A lysine in a loop of bacterial mercuric reductase, just ahead of two closely spaced cysteines, marks the site that this antibody Fv faces.

Target sequence: MIESEVLTVTGMKCGGCETNVKTKLDAIEGVVSVEASFKANEVKVEFDTEKTSLDDIIDTITGAGFTVI

Starting design: VH: QITLKESGPTLVKPTQTLTLTCTFSGFSLSDSDIFLSWIRQPPGKALEWLALIGAGEIKYNNPSLKSRLTVTKDTSKNQVVLTMTNMDPVDTATYYCAREKKNVAFDYWGQGTLVTVSS VL: DIQMTQSPSSLSTSVGDRVTITCRASQGVDDEFAWYQQKPGKAPKLLIYEASTLESGVASRFSGSGSGTDFTFTISSLQPEDVATYFCQQDYDVQDTFGQGTKLEIK

Predicted structure:
Amino acid sequence: MIESEVLTVTGMKCGGCETNVKTKLDAIEGVVSVEASFKANEVKVEFDTEKTSLDDIIDTITGAGFTVI
Amino acid sequence: QITLKESGPTLVKPTQTLTLTCTFSGFSLSDSDIFLSWIRQPPGKALEWLALIGAGEIKYNNPSLKSRLTVTKDTSKNQVVLTMTNMDPVDTATYYCAREKKNVAFDYWGQGTLVTVSS
Amino acid sequence: DIQMTQSPSSLSTSVGDRVTITCRASQGVDDEFAWYQQKPGKAPKLLIYEASTLESGVASRFSGSGSGTDFTFTISSLQPEDVATYFCQQDYDVQDTFGQGTKLEIK
Repeated sequence: MIESEVLTVTGMKCGGCETNVKTKLDAIEGVVSVEASFKANEVKVEFDTEKTSLDDIIDTITGAGFTVI
Repeated sequence: QITLKESGPTLVKPTQTLTLTCTFSGFSLSDSDIFLSWIRQPPGKALEWLALIGAGEIKYNNPSLKSRLTVTKDTSKNQVVLTMTNMDPVDTATYYCAREKKNVAFDYWGQGTLVTVSS
Repeated sequence: DIQMTQSPSSLSTSVGDRVTITCRASQGVDDEFAWYQQKPGKAPKLLIYEASTLESGVASRFSGSGSGTDFTFTISSLQPEDVATYFCQQDYDVQDTFGQGTKLEIK
């Protein structure tokens, strides 16, 4: 099943931070789409719940050095 | 009113460790849109960004200096501390702390402090 | 890191003249670009951010334009108090980098 979530993510200072987040999340099997905006403090993700989880996505974001609220 | 002020030694001998403190007011580093950076300017030369610190665990160091730099904060005192090891005469510069609001570049700067590294 | 090539390195012109300073980034930085004024012995003062947005309290004779790699800073009519060094900054990368500056003088 494909789920869509909007996460509030802080610590993205610049466009390079968006690219970092997108690249790392795109590498997760089951992630269908990623949009990141440092200006809005948002990461929007669509993912297949049979292949990955929101917890794995959040762990990847925090492992990249950002904060998920 | 937003202010920042650098404090610390103005003369350091080669190989010693420099410790600088930025004391600020009028904003909070708990604000997720605010970052505080250390930036230096050797006499007559371009500015060089050193490190930043933000809300929570957000920290970044300039990769060319990364093993020499430590940045920490004390939010209860509104202070940020830069530690730079193994100082050399080429590190002689005016050191600034500066506030960056996300989407707005460095909008507030301290007055700067000249640090001379000499025997 | 993203290198900034600023030109000219110095400029001497007359009160009332139009001043143009350019910066080129070694890679695309979108509109994450700023311009600063620095007078001797003083901290830099932010003039323009997001390539073209004028900082609050900054005179309207200052302007900026560009996106990607090529950016331009303009003073529409030079005033005596504008004697300073001007430099650009990209803010696309976490490692901020600055241009070497343009020293502006009045002849």

All structures and outcomes here are computed rather than measured, so every statement about binding is a prediction from a modelled interface. H: and L: mark the antibody's heavy and light chains, target residues have no prefix, and numbering is sequential along each chain.

At the start, that lysine, K13, lies against H:F35 and H:L52 and forms salt bridges with H:E100, L:D91 and L:D96. The heavy chain also meets T10, G11, F38, K39 and N41, while the light chain covers C14, G15 and G16.

Problem: What does H:K102→E do in CDR-H3?

Solution: Predicted affinity falls. The lysine rests on F38 and K39 and hydrogen-bonds to N41 and the F38 backbone. Glutamate cannot donate such bonds and may repel K39, though this variant cannot be placed reliably. The starting design remains the current lead.

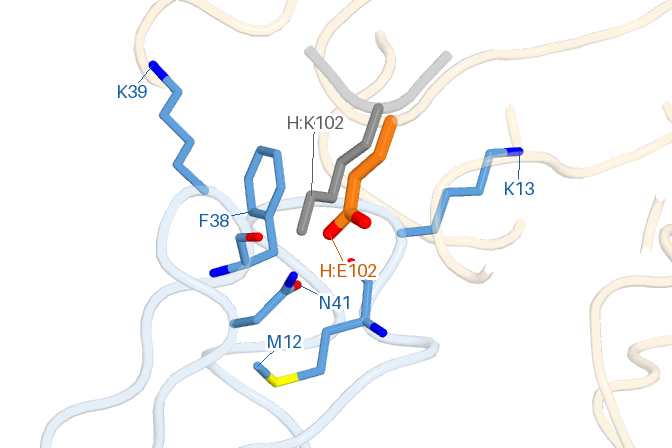
H:K102→E is shown with the old side chain in gray, the new one in orange, and target residues including F38, K39 and N41 in blue. Each close-up shows one of several predicted models, with close polar atoms joined by dashes; some don't hold up in repeat predictions, and the text doesn't count them.

Problem: How does H:S32→V fare in CDR-H1?

Solution: It is expected to enhance affinity and is carried forward. Both side chains touch the target's loop residue T10, but branched valine probably offers more nonpolar surface to the threonine methyl group.

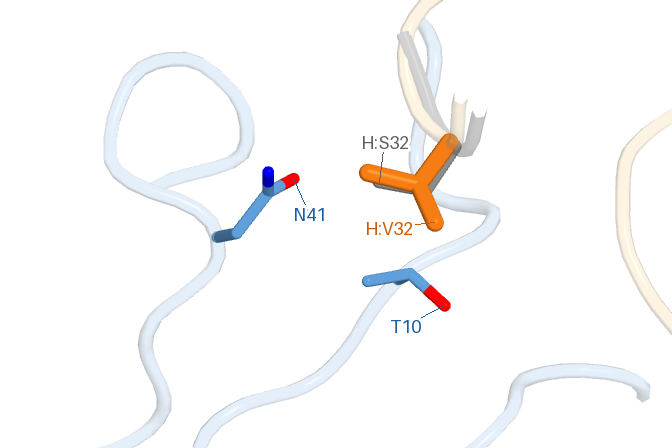
H:S32→V appears beside target T10 and N41.

Problem: What follows from combining H:K102→V, L:V94→I and L:D96→A?

Solution: Predicted binding is reduced, so the current lead stays. H:V102 touches K13 and F38 but loses the lysine's hydrogen bonds. In CDR-L3, L:I94 reaches K13, while L:A96 gives up a salt bridge to it. The polar losses plausibly outweigh the new packing.

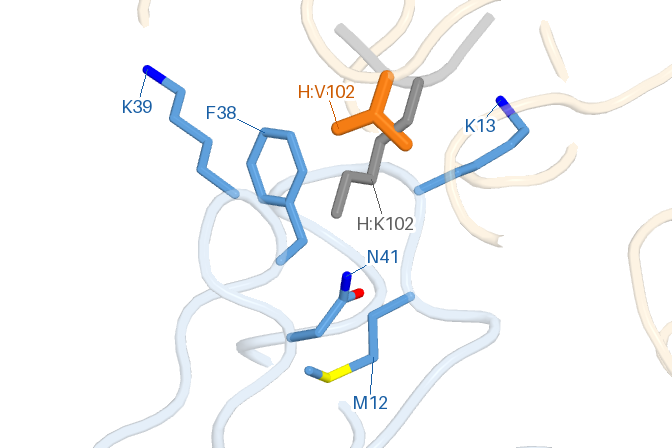
H:K102→V is drawn with target K13, F38, K39 and N41.

Problem: What happens with H:D33→T in CDR-H1 and L:E50→W in CDR-L2?

Solution: Predicted affinity falls sharply, and neither is kept. In the current lead, H:D33 hydrogen-bonds to N41 and L:E50 grazes K39. Removing two acids near this polar patch may be costly, but the variant's modelled position is too uncertain to tell.

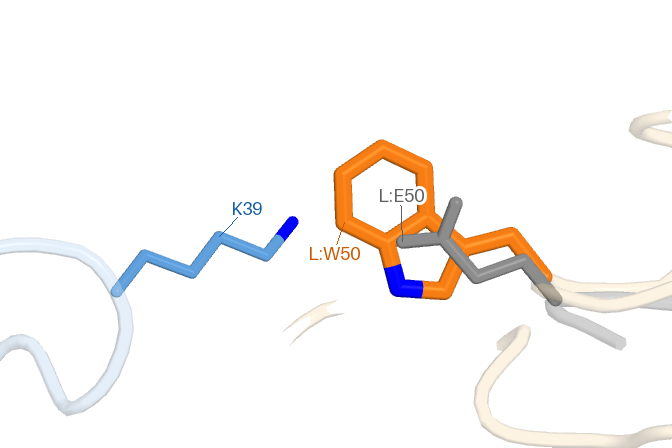
L:E50→W is shown near target K39.

Problem: How do L:Y92→W and L:V94→I work together in CDR-L3?

Solution: The variant is expected to be a stronger binder and becomes the current lead. L:W92 still covers G15 and G16 and keeps the backbone hydrogen bond with G16, while trading a hydrogen bond to T19 for packing. L:I94 settles against C17, which valine only brushes. Either larger side chain, or both, may fit the target helix more closely.

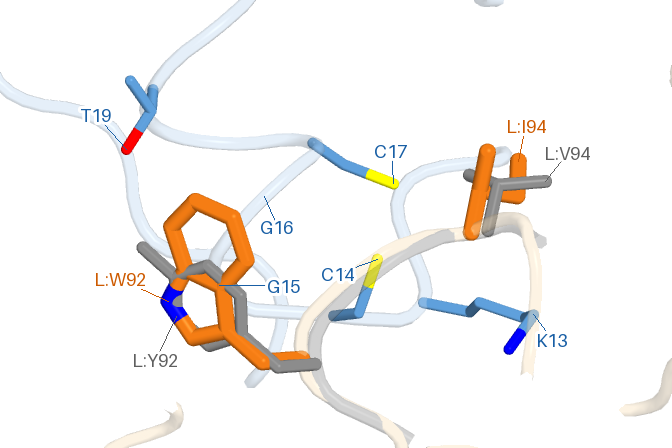
L:Y92→W and L:V94→I appear with target G15, G16, C17 and T19.

Problem: What is the effect of shortening a CDR-H3 acid with H:E100→D?

Solution: Predicted binding is essentially unchanged, and the current lead keeps glutamate. Aspartate retains the K13 salt bridge without the packing. H:K102 now leans on K13 but loses its bond to the K39 backbone, and H:N103 leaves F38. The shorter acid seems sufficient.

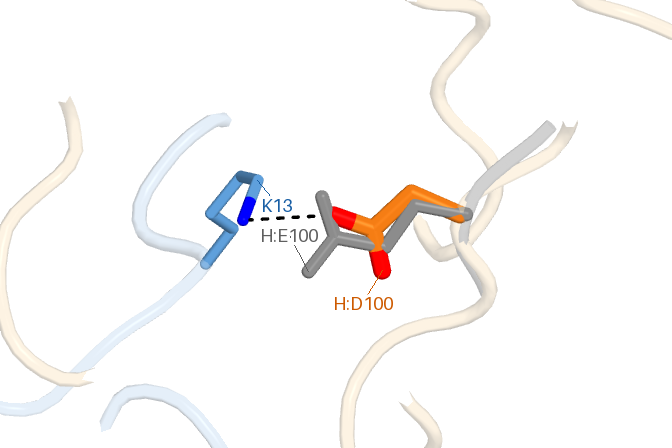
H:E100→D is drawn beside target K13.

Problem: What comes of a trial with H:E100→A, H:K102→T and L:D91→Q?

Solution: The set is predicted to be harmful and is dropped. Two salt bridges to K13 disappear, H:T102 touches F38 without the lysine's hydrogen bonds, and L:E32 parts from C14. No single mutation can be assigned the loss.

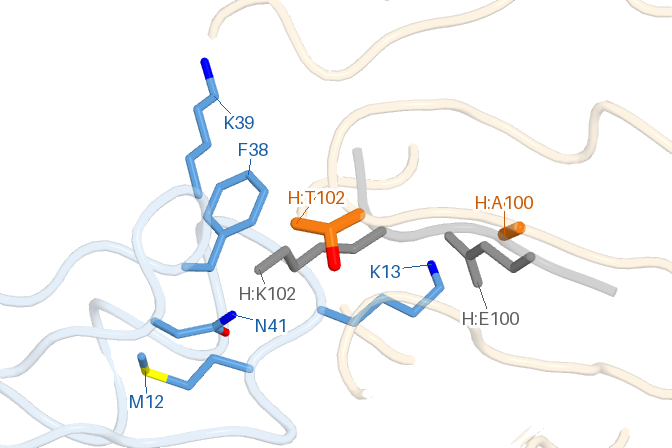
H:K102→T and H:E100→A are shown with target K13, F38, K39 and N41.

Problem: How does the design respond to H:K102→R, L:W92→P and L:D93→L?

Solution: It is expected to be a much weaker binder, so the current lead stands. No dependable arrangement of the complex emerges. Proline would remove the ring covering the helix and restrict a backbone that bonds to G16, and arginine may not fit the lysine's place. The replaced L:D93 only skims K13 and C14.

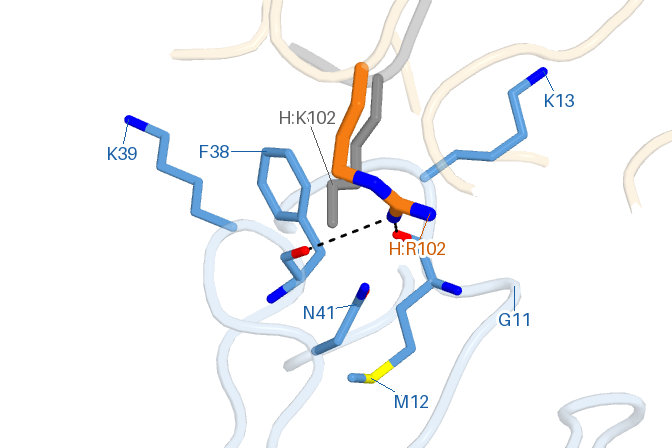
H:K102→R appears among target K13, F38, K39 and N41.

Problem: What do H:I58→E, L:E50→D and L:W92→L do together?

Solution: They are expected to reduce affinity greatly and are discarded. In CDR-H2, H:E58 gains a hydrogen bond to T67 but loses isoleucine's contact with F66. The shorter L:D50 lacks the salt bridge that L:E50 makes to K39 in the current lead. L:L92 bonds to the G15 and G16 backbones without tryptophan's packing, and L:E32 loses C14, G15 and F38. The new hydrogen bonds apparently cannot offset so much lost contact.

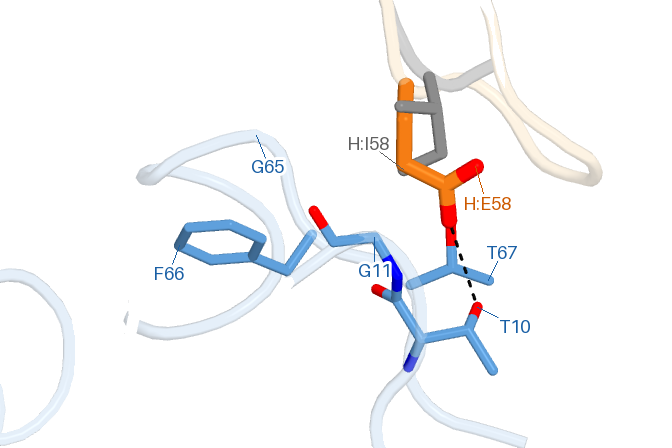
H:I58→E is drawn with target G11, F66 and T67.

Problem: Where do H:I58→N, H:N103→Y and L:D91→W take the design?

Solution: Predicted affinity falls, and none is retained. H:N58 exchanges F66 packing for hydrogen bonds to T10 and T67, and L:W91 forfeits a K13 salt bridge. H:Y103 bonds to the K39 backbone, while H:K102 loses K39 and H:D33 loses N41, suggesting that the added bulk disturbs nearby contacts.

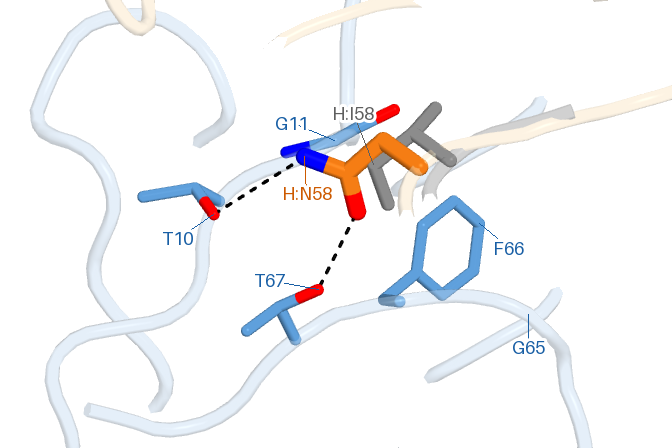
H:I58→N is shown near target T10, G11, F66 and T67.

Problem: What does L:D93→W do on its own in CDR-L3?

Solution: Predicted binding is greatly reduced, so aspartate stays. Tryptophan adds contact with G16, but H:K102 loses K39 and L:E32 loses F38, while H:K102 and L:I94 come against K13. A large ring at this lightly contacting position may shift the whole interface, or the lost charge may matter.

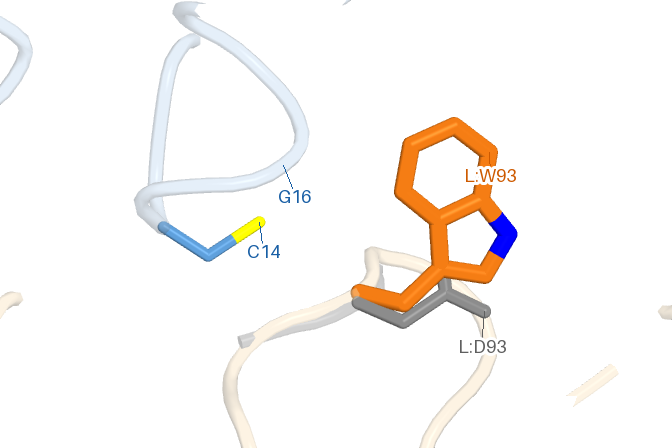
L:D93→W appears beside target C14 and G16.

Problem: How does the pair H:V32→Y and L:I94→Q fare?

Solution: It is predicted to be very harmful and is set aside. H:Y32 keeps T10 and adds I69, and L:Q94 still touches C17, so the direct contacts explain little. Nearby, H:D33 loses N41, H:K102 loses its K39 backbone bond and H:N103 leaves F38, which hints at a disturbed fit.

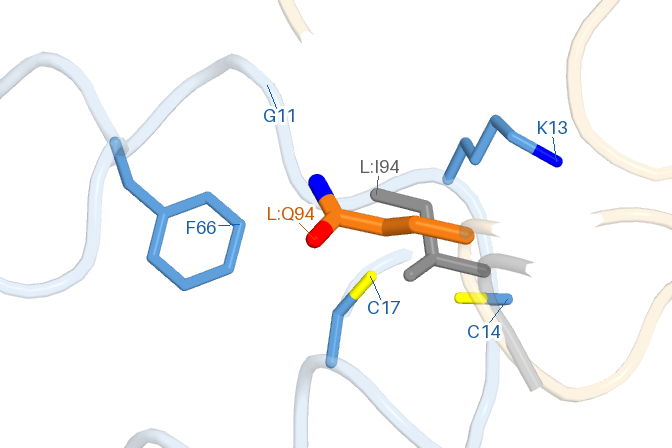
L:I94→Q is drawn with target K13, C14 and C17.

Problem: What results from L:E32→Q in CDR-L1 and L:D96→W in CDR-L3?

Solution: Predicted affinity falls steeply, and neither is kept. L:E32 touches C14 and F38 and bonds to the G15 backbone, while L:D96 pairs with K13. Tryptophan would remove that charge pair and might crowd the lysine, but the variant has no trustworthy placement.

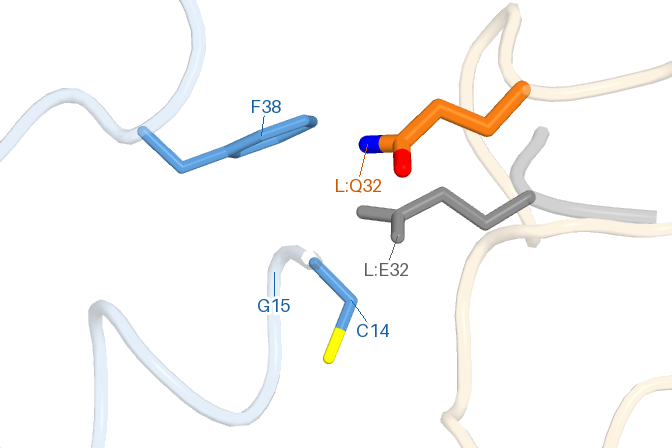
L:E32→Q is shown with target C14, G15 and F38.

Problem: What changes with H:Y60→W in CDR-H2?

Solution: Predicted affinity rises, and the mutation joins the current lead. Tyrosine has no lasting contact with the target, whereas tryptophan lies against G65 and F66. Its larger ring probably spans a gap to this nonpolar stretch of loop.

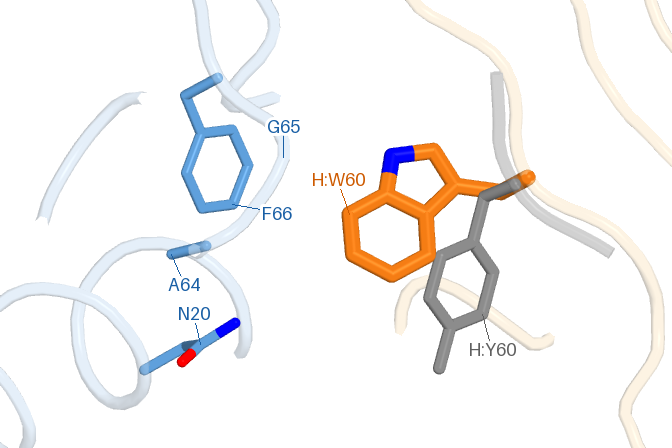
H:Y60→W appears near target N20, A64, G65 and F66.

Problem: What do H:E100→D, H:N103→G and L:D91→L do in combination?

Solution: They are predicted to be helpful, and all three are kept. H:D100 preserves a salt bridge to K13. H:G103 gives up packing on F38 and K39, and L:L91 loses its K13 salt bridge and only grazes C14. These contacts do not explain the gain. Glycine may relax CDR-H3, or leucine may fit its surroundings better than the other side chains tried at L:91.

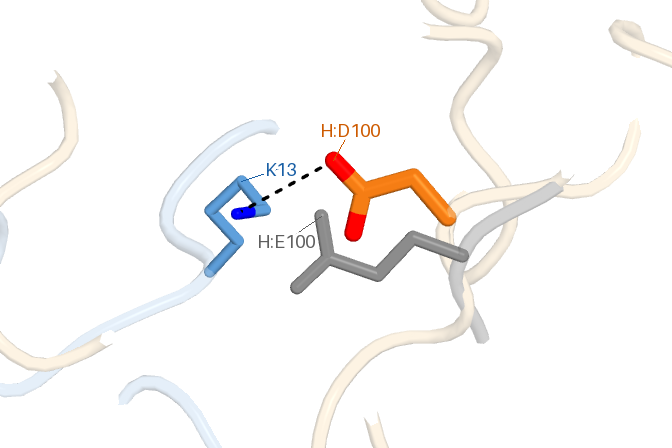
H:E100→D is shown next to target K13.

This variant is the best overall and is expected to bind far more strongly than the start. It carries H:S32→V, H:Y60→W, H:E100→D, H:N103→G, L:D91→L, L:Y92→W and L:V94→I.

Final design: VH: QITLKESGPTLVKPTQTLTLTCTFSGFSLSDVDIFLSWIRQPPGKALEWLALIGAGEIKWNNPSLKSRLTVTKDTSKNQVVLTMTNMDPVDTATYYCARDKKGVAFDYWGQGTLVTVSS VL: DIQMTQSPSSLSTSVGDRVTITCRASQGVDDEFAWYQQKPGKAPKLLIYEASTLESGVASRFSGSGSGTDFTFTISSLQPEDVATYFCQQLWDIQDTFGQGTKLEIK

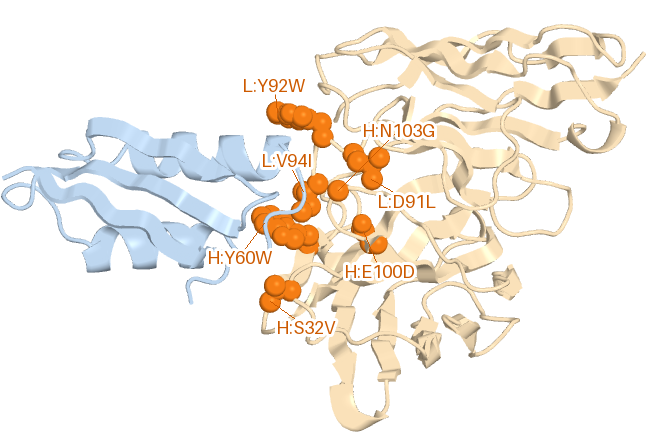
The whole final complex shows the target in pale blue and the binder in pale orange, with side chains that differ from the start as orange spheres.

The predictions favor a binder that holds K13 between acids at H:100 and L:96, with H:F35 and H:L52 alongside, and they do not require a third acid at L:91. They favor lysine at H:102 for hydrogen bonds to N41 and the backbone of F38 and K39, supported by H:D33 at N41, L:E50 at K39 and L:E32 at C14, G15 and F38. Around this polar core they prefer nonpolar packing: H:V32 on T10, H:I58 and H:W60 on F66, L:W92 on the helix and L:I94 beside K13 and C14.

They argue against an acid at H:102 and tryptophan at L:93. With less certainty, because the mutations come in groups, they also disfavor removing the L:96 acid, placing polar residues at H:58 or L:94, and giving up the aromatic ring at L:92.